Mutations in an antibody Fv against a bacterial DUF4160 domain-containing protein

The target was a bacterial DUF4160 domain-containing protein: MPELSRFYGIVIKMYFGDHDPPHFHAEYAEDRAVINIETLAVLGGRLPPRALGLVAEWAGSRYPAS

The starting antibody Fv, its heavy (HC) and light (LC) chains each numbered sequentially, was: VH: QVQLVQSGAEVKKPGASVKVSCETSGYTFNTYIISWVRQAPGHGLEWMGWILFRSGNTNYAQKLQGRVTMTTDTSTSTAYMELRSLRSDDTAVYYCARSDDPNIGDAYWGQGTLVTVSS VL: DIQMTQSPSSVSASVGDRVTITCRASQGVRKYLAWFQHKPGKAPKLLIYAASSLQSGVPSRFSGSGSGTDFTLTISSLQPEDFATYYCQQDDDLPLTFGQGTRLEIK

Computed backbone of the complex, before any changes:
Amino acid sequence: MPELSRFYGIVIKMYFGDHDPPHFHAEYAEDRAVINIETLAVLGGRLPPRALGLVAEWAGSRYPAS
Amino acid sequence: QVQLVQSGAEVKKPGASVKVSCETSGYTFNTYIISWVRQAPGHGLEWMGWILFRSGNTNYAQKLQGRVTMTTDTSTSTAYMELRSLRSDDTAVYYCARSDDPNIGDAYWGQGTLVTVSS
Amino acid sequence: DIQMTQSPSSVSASVGDRVTITCRASQGVRKYLAWFQHKPGKAPKLLIYAASSLQSGVPSRFSGSGSGTDFTLTISSLQPEDFATYYCQQDDDLPLTFGQGTRLEIK
């Protein structure tokens, strides 16, 4: 997966076509979450709350619900 | 250098509201998180909640849900915490804290604001 | 909510002593545990983040260890300016929660 974005040690990798619904991976330290692009729901994994909050805010600004 | 400057001490009656401001210096491309923490006399530190500065997304401690509102004004780099329906046990020093790097957490703190609730 | 329990509640020690404070979480918090120093009339000060990482500007006599549920803060050689109350905080799950504090008195 190519790295799409990186901030504060959080790495965002886009993942296309392998799963329904569409999602991205957020990696932080040794933790990982799989997040729905459209809803921003956590589909799998777990991040600490500060990291998850920053990921959700980044995703909301980049992929607005339209 | 990041600095947080809070509004001055307040004296309130039970049933009133208080709004404490926290002005932060230092621009960043990334957002940051402002937490609010209080300490009542003779007690430990209590996390009240936080706000993501850019989006305004909040999480509140459940015991304060319905009485607390946290907001931001990005044009003035200021966060606000409003506590309503004040009781005497809300007497405390209220701190804001800023987290830029989520791994580090609350590295920067305001000087504290004493709120006294008395009849 | 994750409850954080510190031990001891207070400790009295001499300059130069090694002091250890413990913090136990009611459920695992991985490594997401911070230590703060709080002196009267001052804001809390971050000492240790991520269980064992020393914050910038904090003297190397402070160290943290542990993961999961059991954590320690150690001051290897106590100094007079270390008189304070120390708090652990978990930041693995909301709401964030502090321990009840450990008061350190210098003899």

All structures and binding effects described here came from computation, not experiment.

The first trial put glutamine in place of HC Ser99, asparagine in place of HC Pro102 and valine in place of HC Ile104. Predicted affinity increased greatly, and this became the working design. The proline had rested against target Tyr8, Tyr28, Arg50, Ala51 and Leu54, while the isoleucine had made no lasting contact. Now the valine covered Ile10, Tyr28, Arg50, Ala51 and Leu54, its backbone hydrogen-bonding to Tyr28 and Arg50. The glutamine lay against Tyr8 and Leu54, and the asparagine only grazed the target. The rearranged loop probably fitted this largely nonpolar patch better, though no single mutation could be credited.

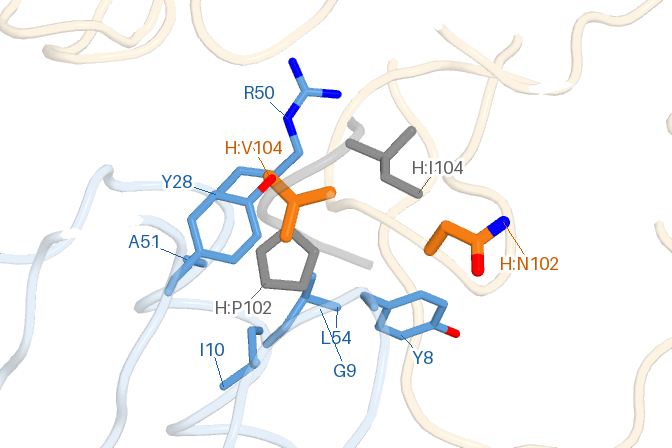
Asparagine in place of HC Pro102 and valine in place of HC Ile104 near target Tyr8, Tyr28 and Arg50 (blue), with old side chains (gray) overlaid on the new pose (new side chains orange). Each close-up shows one of several predicted models, with close polar atoms joined by dashes; the discussion ignores those that don't recur across predictions.

The second trial introduced serine in place of HC Asn103 and leucine in place of HC Val104. Computed binding held about level, and neither was kept. Serine, like asparagine, hardly reached the target. Leucine gained target Tyr8 but lost Ile10, Leu54 and the hydrogen bond to Tyr28, suggesting some latitude for aliphatic side chains here.

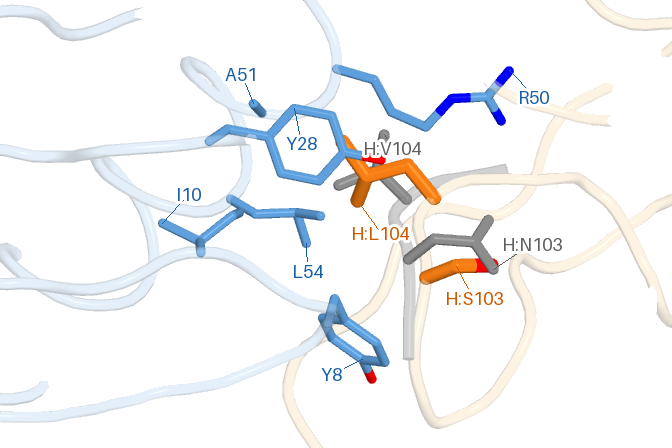
Leucine in place of HC Val104 and serine in place of HC Asn103, near target Tyr8, Tyr28 and Arg50.

With arginine in place of HC Trp50, phenylalanine in place of HC Gln99 and isoleucine in place of HC Asn103, predicted affinity decreased, and the working design stood. Tryptophan had covered target Pro49 and Arg50, whereas arginine only skimmed Arg50. HC Val104 also lost its hydrogen bond to that residue. Phenylalanine added contact there and isoleucine stayed marginal, so trading a broad ring for a like charge beside target Arg50 was a plausible cause.

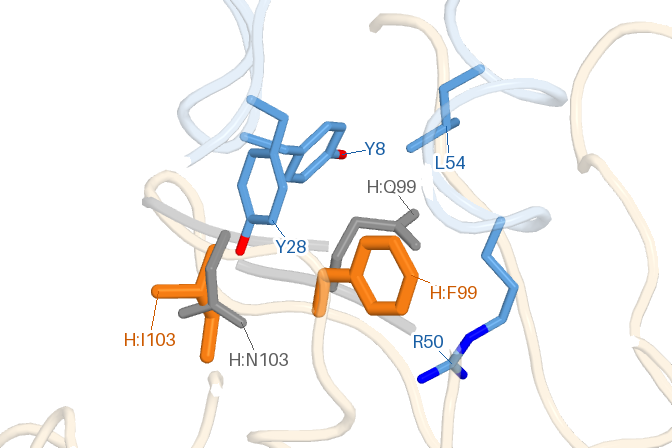
Phenylalanine in place of HC Gln99 and isoleucine in place of HC Asn103, near target Tyr8, Arg50 and Leu54.

Serine in place of both HC Arg54 and HC Asn102 had a roughly neutral predicted effect and was not adopted. HC Ser54 kept a backbone hydrogen bond to target Glu57 but gave up arginine's other bond to it and its contact with Ser61. HC Ser102 remained peripheral. The salt bridge from LC Asp91 to target Arg50 disappeared, perhaps offset by a new hydrogen bond from HC Ser35.

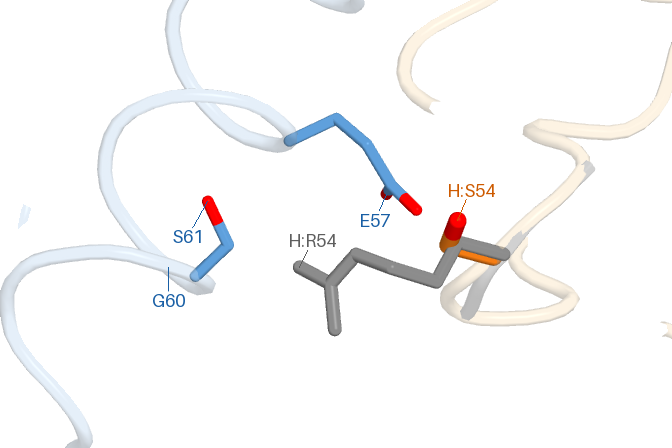
Serine in place of HC Arg54, beside target Glu57 and Ser61.

Next came alanine in place of HC Ser55, lysine in place of HC Arg98 and arginine in place of HC Asn103. Computed binding went down, and the mutations were dropped. Lacking a hydroxyl, alanine held target Glu57 through its backbone alone. The other two positions made only faint contact before and after, so the missing hydrogen bond was the most visible explanation.

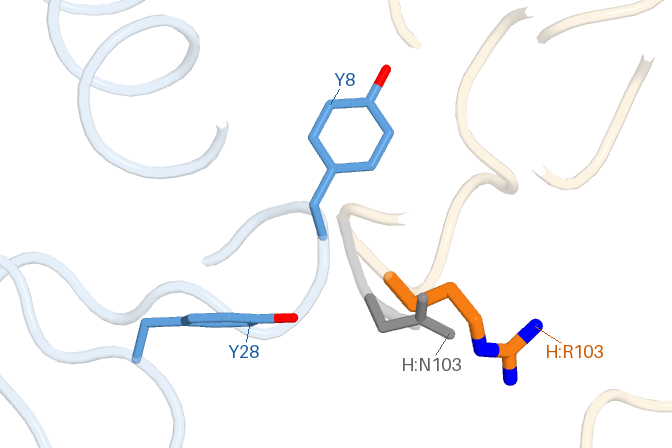
Arginine in place of HC Asn103, with target Tyr8 and Tyr28.

The sixth trial combined lysine in place of HC Ser55, glutamine in place of LC Arg30 and methionine in place of LC Asp91. Its predicted effect was strongly negative, and it was discarded. The serine's side-chain bond to target Glu57 vanished, as did the arginine's salt bridge to Asp31 and the aspartate's to Arg50. Lysine and methionine still lay against the target, but apparently could not make up for the combined polar losses.

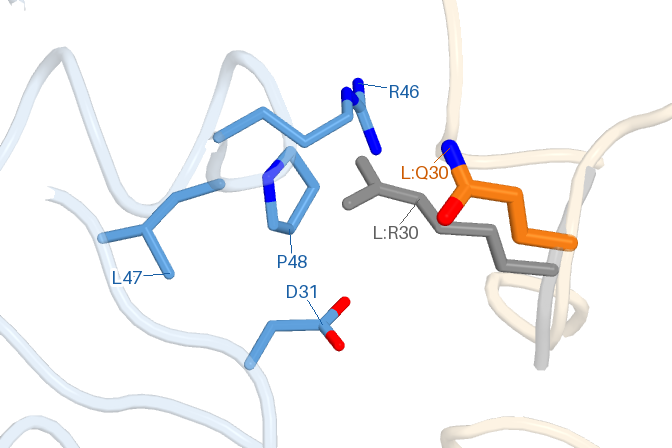
Glutamine in place of LC Arg30, near target Asp31 and Arg46.

Tryptophan in place of LC Tyr32 and proline in place of LC Asp92 sent computed binding sharply down and were rejected. Tryptophan preserved most of tyrosine's contacts, including the hydrogen bond to target Asp31, though not that to the Tyr28 backbone. Proline could not replace aspartate's salt bridge to target Arg46, and LC Arg30 loosened its hold. The lost charge pair seemed the likelier cause.

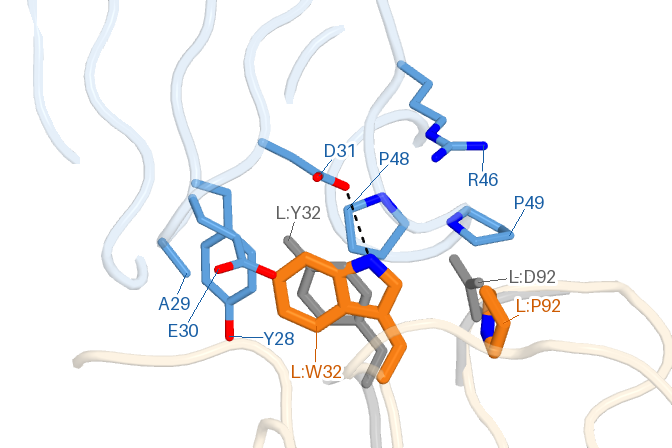
Tryptophan in place of LC Tyr32 and proline in place of LC Asp92, near target Asp31, Arg46 and Pro48.

Another trial used serine in place of HC Gly105, phenylalanine in place of LC Asp91 and leucine in place of LC Asp92. Predicted affinity decreased, so none was retained. Serine made no stable contact. The salt bridges to target Arg50 and Arg46 gave way to nonpolar contact around Pro48, probably a poor exchange beside two positive charges.

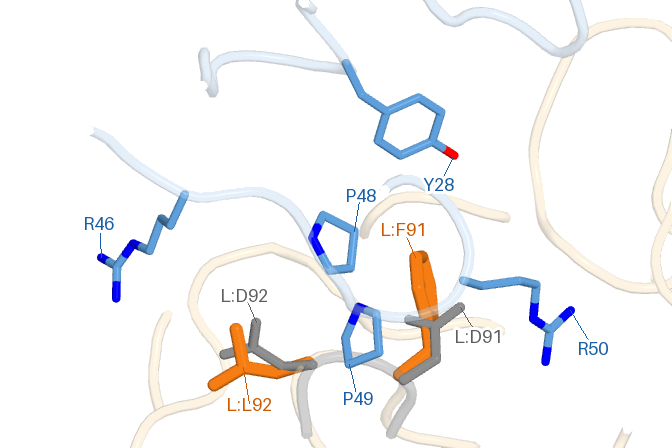
Phenylalanine in place of LC Asp91 and leucine in place of LC Asp92, near target Arg46, Pro48 and Arg50.

Aspartate in place of HC Asn102 and serine in place of LC Arg30 left predicted affinity essentially unchanged, and the working design stayed. Aspartate remained at the fringe, near target Tyr8 and Gly9. Serine lost all of arginine's contacts with target Asp31 and Arg46. Relief of the repulsion from Arg46 may have balanced the lost attraction to Asp31.

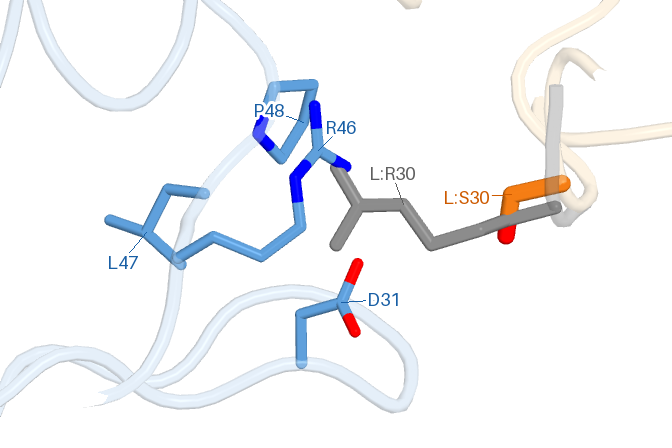
Serine in place of LC Arg30, with target Asp31 and Arg46.

The tenth trial put phenylalanine in place of both HC Tyr27 and HC Asp100, and methionine in place of LC Tyr32. Computed binding hardly moved, and nothing was carried forward. HC Phe27 let go of target Tyr8, which HC position 100 still only brushed. Methionine kept target Pro48 but lost tyrosine's other contacts, including hydrogen bonds to Tyr28 and Asp31. The contacts did not explain why this cost so little.

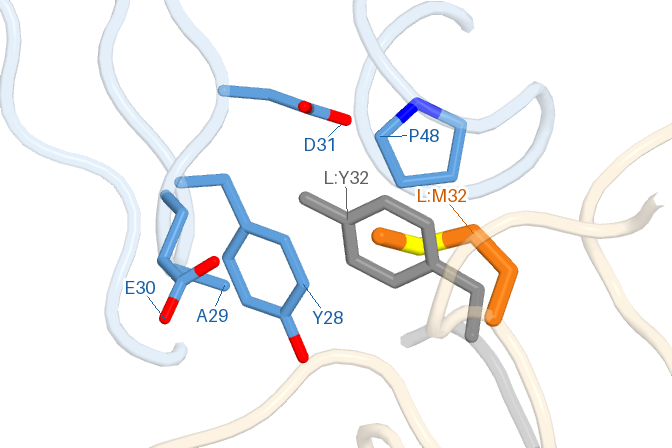
Methionine in place of LC Tyr32, near target Tyr28, Asp31 and Pro48.

For valine in place of HC Arg54 and proline in place of HC Asn103, the predicted effect was about neutral, and both were set aside. The new valine retained the backbone bond to target Glu57. Proline settled against Tyr8, Tyr28 and Ala51 and formed a backbone hydrogen bond to Arg50, while HC Val104 lost its own backbone bonds. Contacts seemed to have been redistributed without net gain.

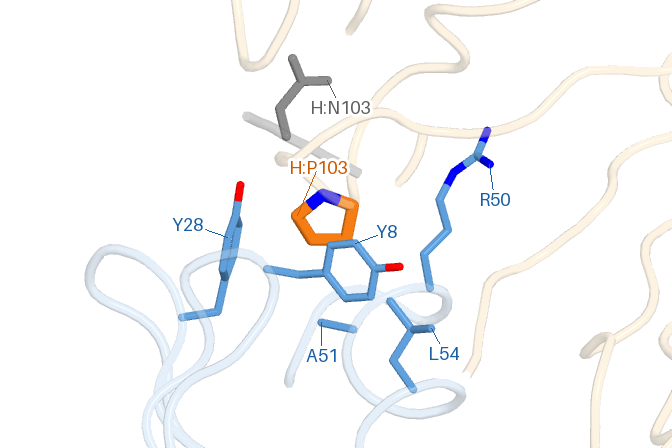
Proline in place of HC Asn103 near target Tyr8, Tyr28 and Arg50, with the old binder overlaid on the new pose.

Tryptophan in place of HC Tyr27 and tyrosine in place of HC Phe53 made little difference to computed binding and were not kept. Tryptophan stayed against target Tyr8 and added a hydrogen bond, while HC position 53 still scarcely reached Glu57. A new hydrogen bond may earn little when it merely replaces one to water.

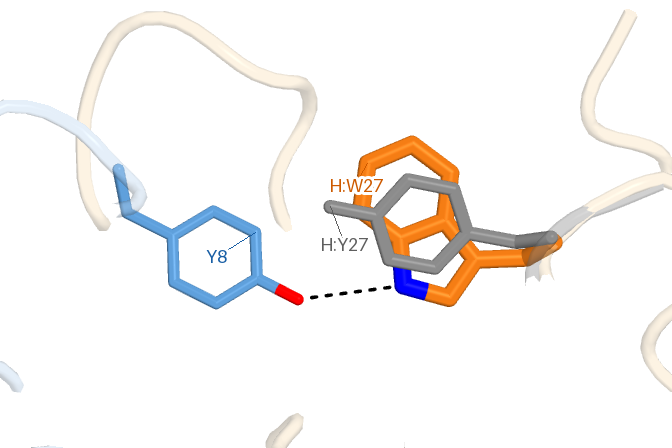
Tryptophan in place of HC Tyr27, beside target Tyr8.

With phenylalanine in place of HC Gln99 and glutamine in place of LC Asp92, predicted affinity decreased steeply, and the pair was dropped. Phenylalanine maintained contact with target Tyr8 and Leu54, although HC Val104 lost Ala51. Neutral glutamine forfeited the salt bridge to target Arg46, and LC Arg30 again lost contacts. This pointed once more to LC Asp92, though the phenylalanine had also appeared in an earlier unfavorable trial.

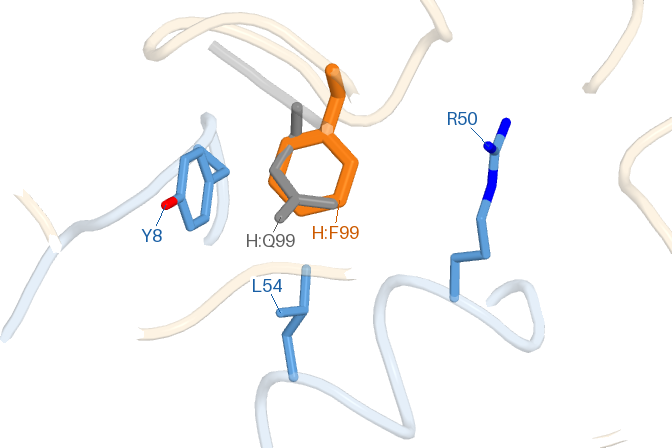
Phenylalanine in place of HC Gln99, near target Tyr8, Arg50 and Leu54.

The fourteenth trial paired valine in place of HC Leu52 with lysine in place of LC Tyr32. Computed binding went far down, leaving the working design as it was. Lysine formed salt bridges with target Glu30 and Asp31 but lost the ring's broad contact. Valine no longer reached target Gly53, and HC Ser55 lost its backbone bond to Glu57. Since methionine had been tolerated at LC position 32, the heavy-chain disturbance or the cost of stripping water from lysine may have been responsible.

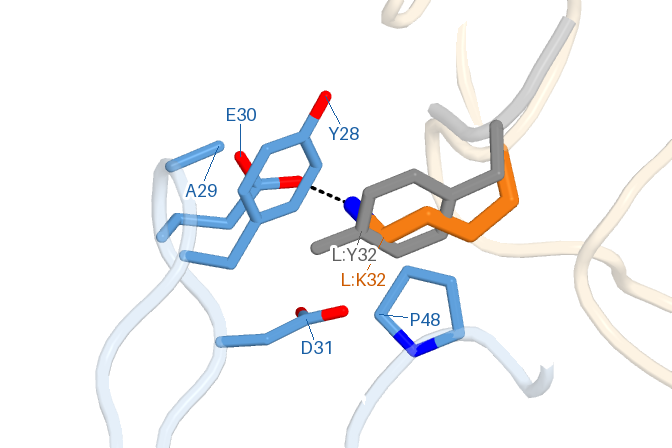
Lysine in place of LC Tyr32, near target Glu30, Asp31 and Pro48.

Histidine in place of HC Arg54, tryptophan in place of HC Arg98 and glutamate in place of LC Arg30 had a negative predicted effect and were discarded. Glutamate paired with target Arg46 but sat near the like charge of Asp31. Tryptophan lost a faint contact with Tyr8. Histidine gave up the backbone bond to Glu57 that serine and valine had preserved, which may have contributed.

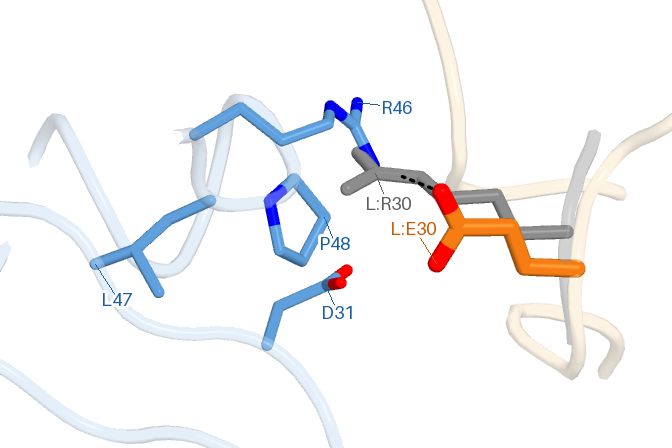
Glutamate in place of LC Arg30, with target Asp31 and Arg46.

Threonine in place of HC Phe29 and phenylalanine in place of HC Val104 followed. Predicted affinity decreased, and neither was adopted. Threonine abandoned the aromatic contacts with target Phe7 and Tyr8. The new phenylalanine covered valine's patch but lacked its backbone bonds to Tyr28 and Arg50, perhaps because its bulk displaced the loop. Either loss could have mattered.

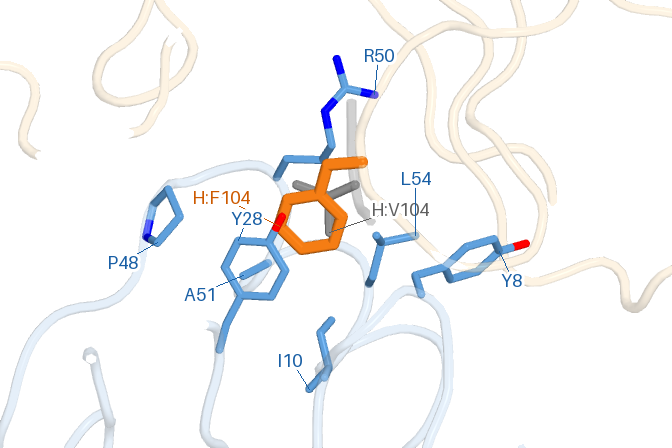
Phenylalanine in place of HC Val104, among target Ile10, Tyr28, Arg50 and Leu54.

With proline in place of HC Phe53 and lysine in place of HC Arg54, computed binding stayed much the same, as the working design already bound comparably in the model, and neither was kept. Proline met target Leu54 and Glu57 more closely than phenylalanine had, and lysine retained the backbone bond to Glu57. However, HC Phe29 and HC Gln99 slipped off target Tyr8, so gains and losses probably cancelled.

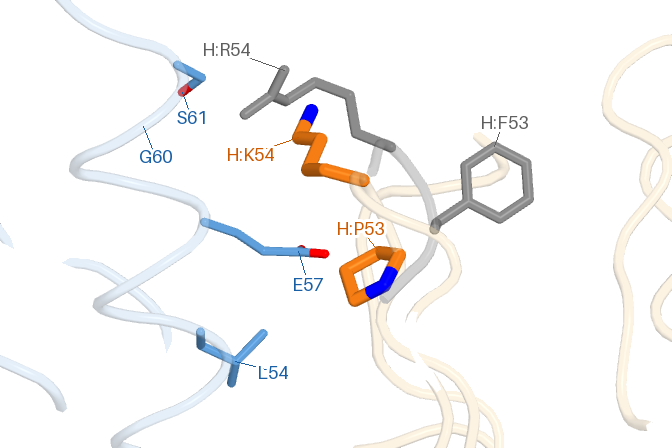
Lysine in place of HC Arg54 and proline in place of HC Phe53, near target Leu54, Glu57 and Ser61.

The eighteenth trial put phenylalanine in place of HC Tyr32 and proline in place of HC Leu52. Predicted affinity increased, and both entered the working design. Phenylalanine, like tyrosine, touched the target only lightly. Proline kept target Glu57 but left Gly53, which HC Ile33 took up while withdrawing from Arg50. These small shifts did not clearly explain the gain, though proline may have stiffened its loop in a suitable shape.

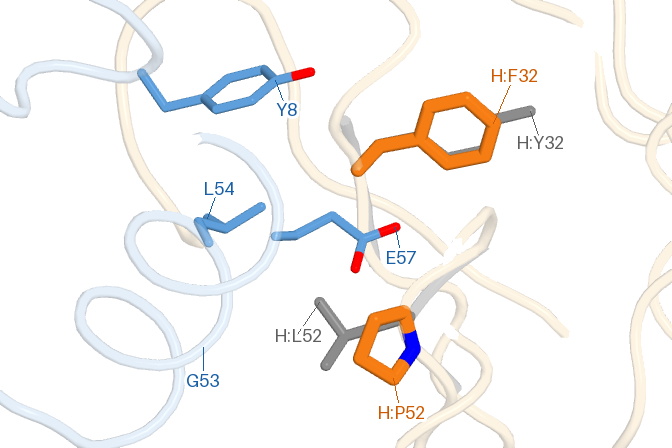
Proline in place of HC Leu52 and phenylalanine in place of HC Tyr32, near target Gly53, Leu54 and Glu57.

That design was the best overall, with predicted affinity far above the start. It carried HC Gln99, Asn102 and Val104 from the first trial and HC Phe32 and Pro52 from the eighteenth: VH: QVQLVQSGAEVKKPGASVKVSCETSGYTFNTFIISWVRQAPGHGLEWMGWIPFRSGNTNYAQKLQGRVTMTTDTSTSTAYMELRSLRSDDTAVYYCARQDDNNVGDAYWGQGTLVTVSS VL: DIQMTQSPSSVSASVGDRVTITCRASQGVRKYLAWFQHKPGKAPKLLIYAASSLQSGVPSRFSGSGSGTDFTLTISSLQPEDFATYYCQQDDDLPLTFGQGTRLEIK

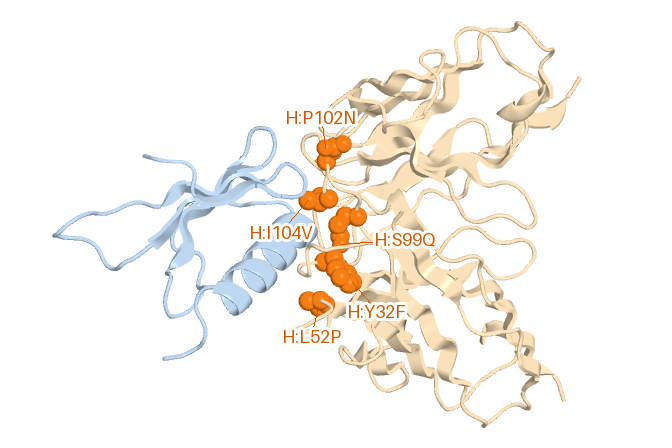
The final complex, with the target pale blue, the binder pale orange and the side chains that differ from the start as orange spheres.

The predictions favored a modest aliphatic side chain at HC position 104, seated among target Ile10, Tyr28, Arg50, Ala51 and Leu54 with its backbone free to hydrogen-bond. Around it, they favored aromatic rings at HC Phe29, against target Phe7 and Tyr8, and HC Trp50, against Pro49 and Arg50, with HC Gln99 spanning Tyr8 and Leu54. Target Glu57 was best served by HC Pro52, backbone bonds from HC positions 54 and 55, and the HC Ser55 hydroxyl. The target's arginines were matched with acids: LC Asp92 for Arg46, and LC Asp91 and HC Asp106 for Arg50.

The predictions argued most consistently against replacing those light-chain aspartates. They also disfavored removing the HC Ser55 hydroxyl or the rings of HC Phe29 and Trp50, and placing phenylalanine at HC position 99 or 104, although each was tested only alongside other mutations. HC positions 27, 53 and 102 were more forgiving, and extra hydrogen bonds or salt bridges did not reliably raise computed binding.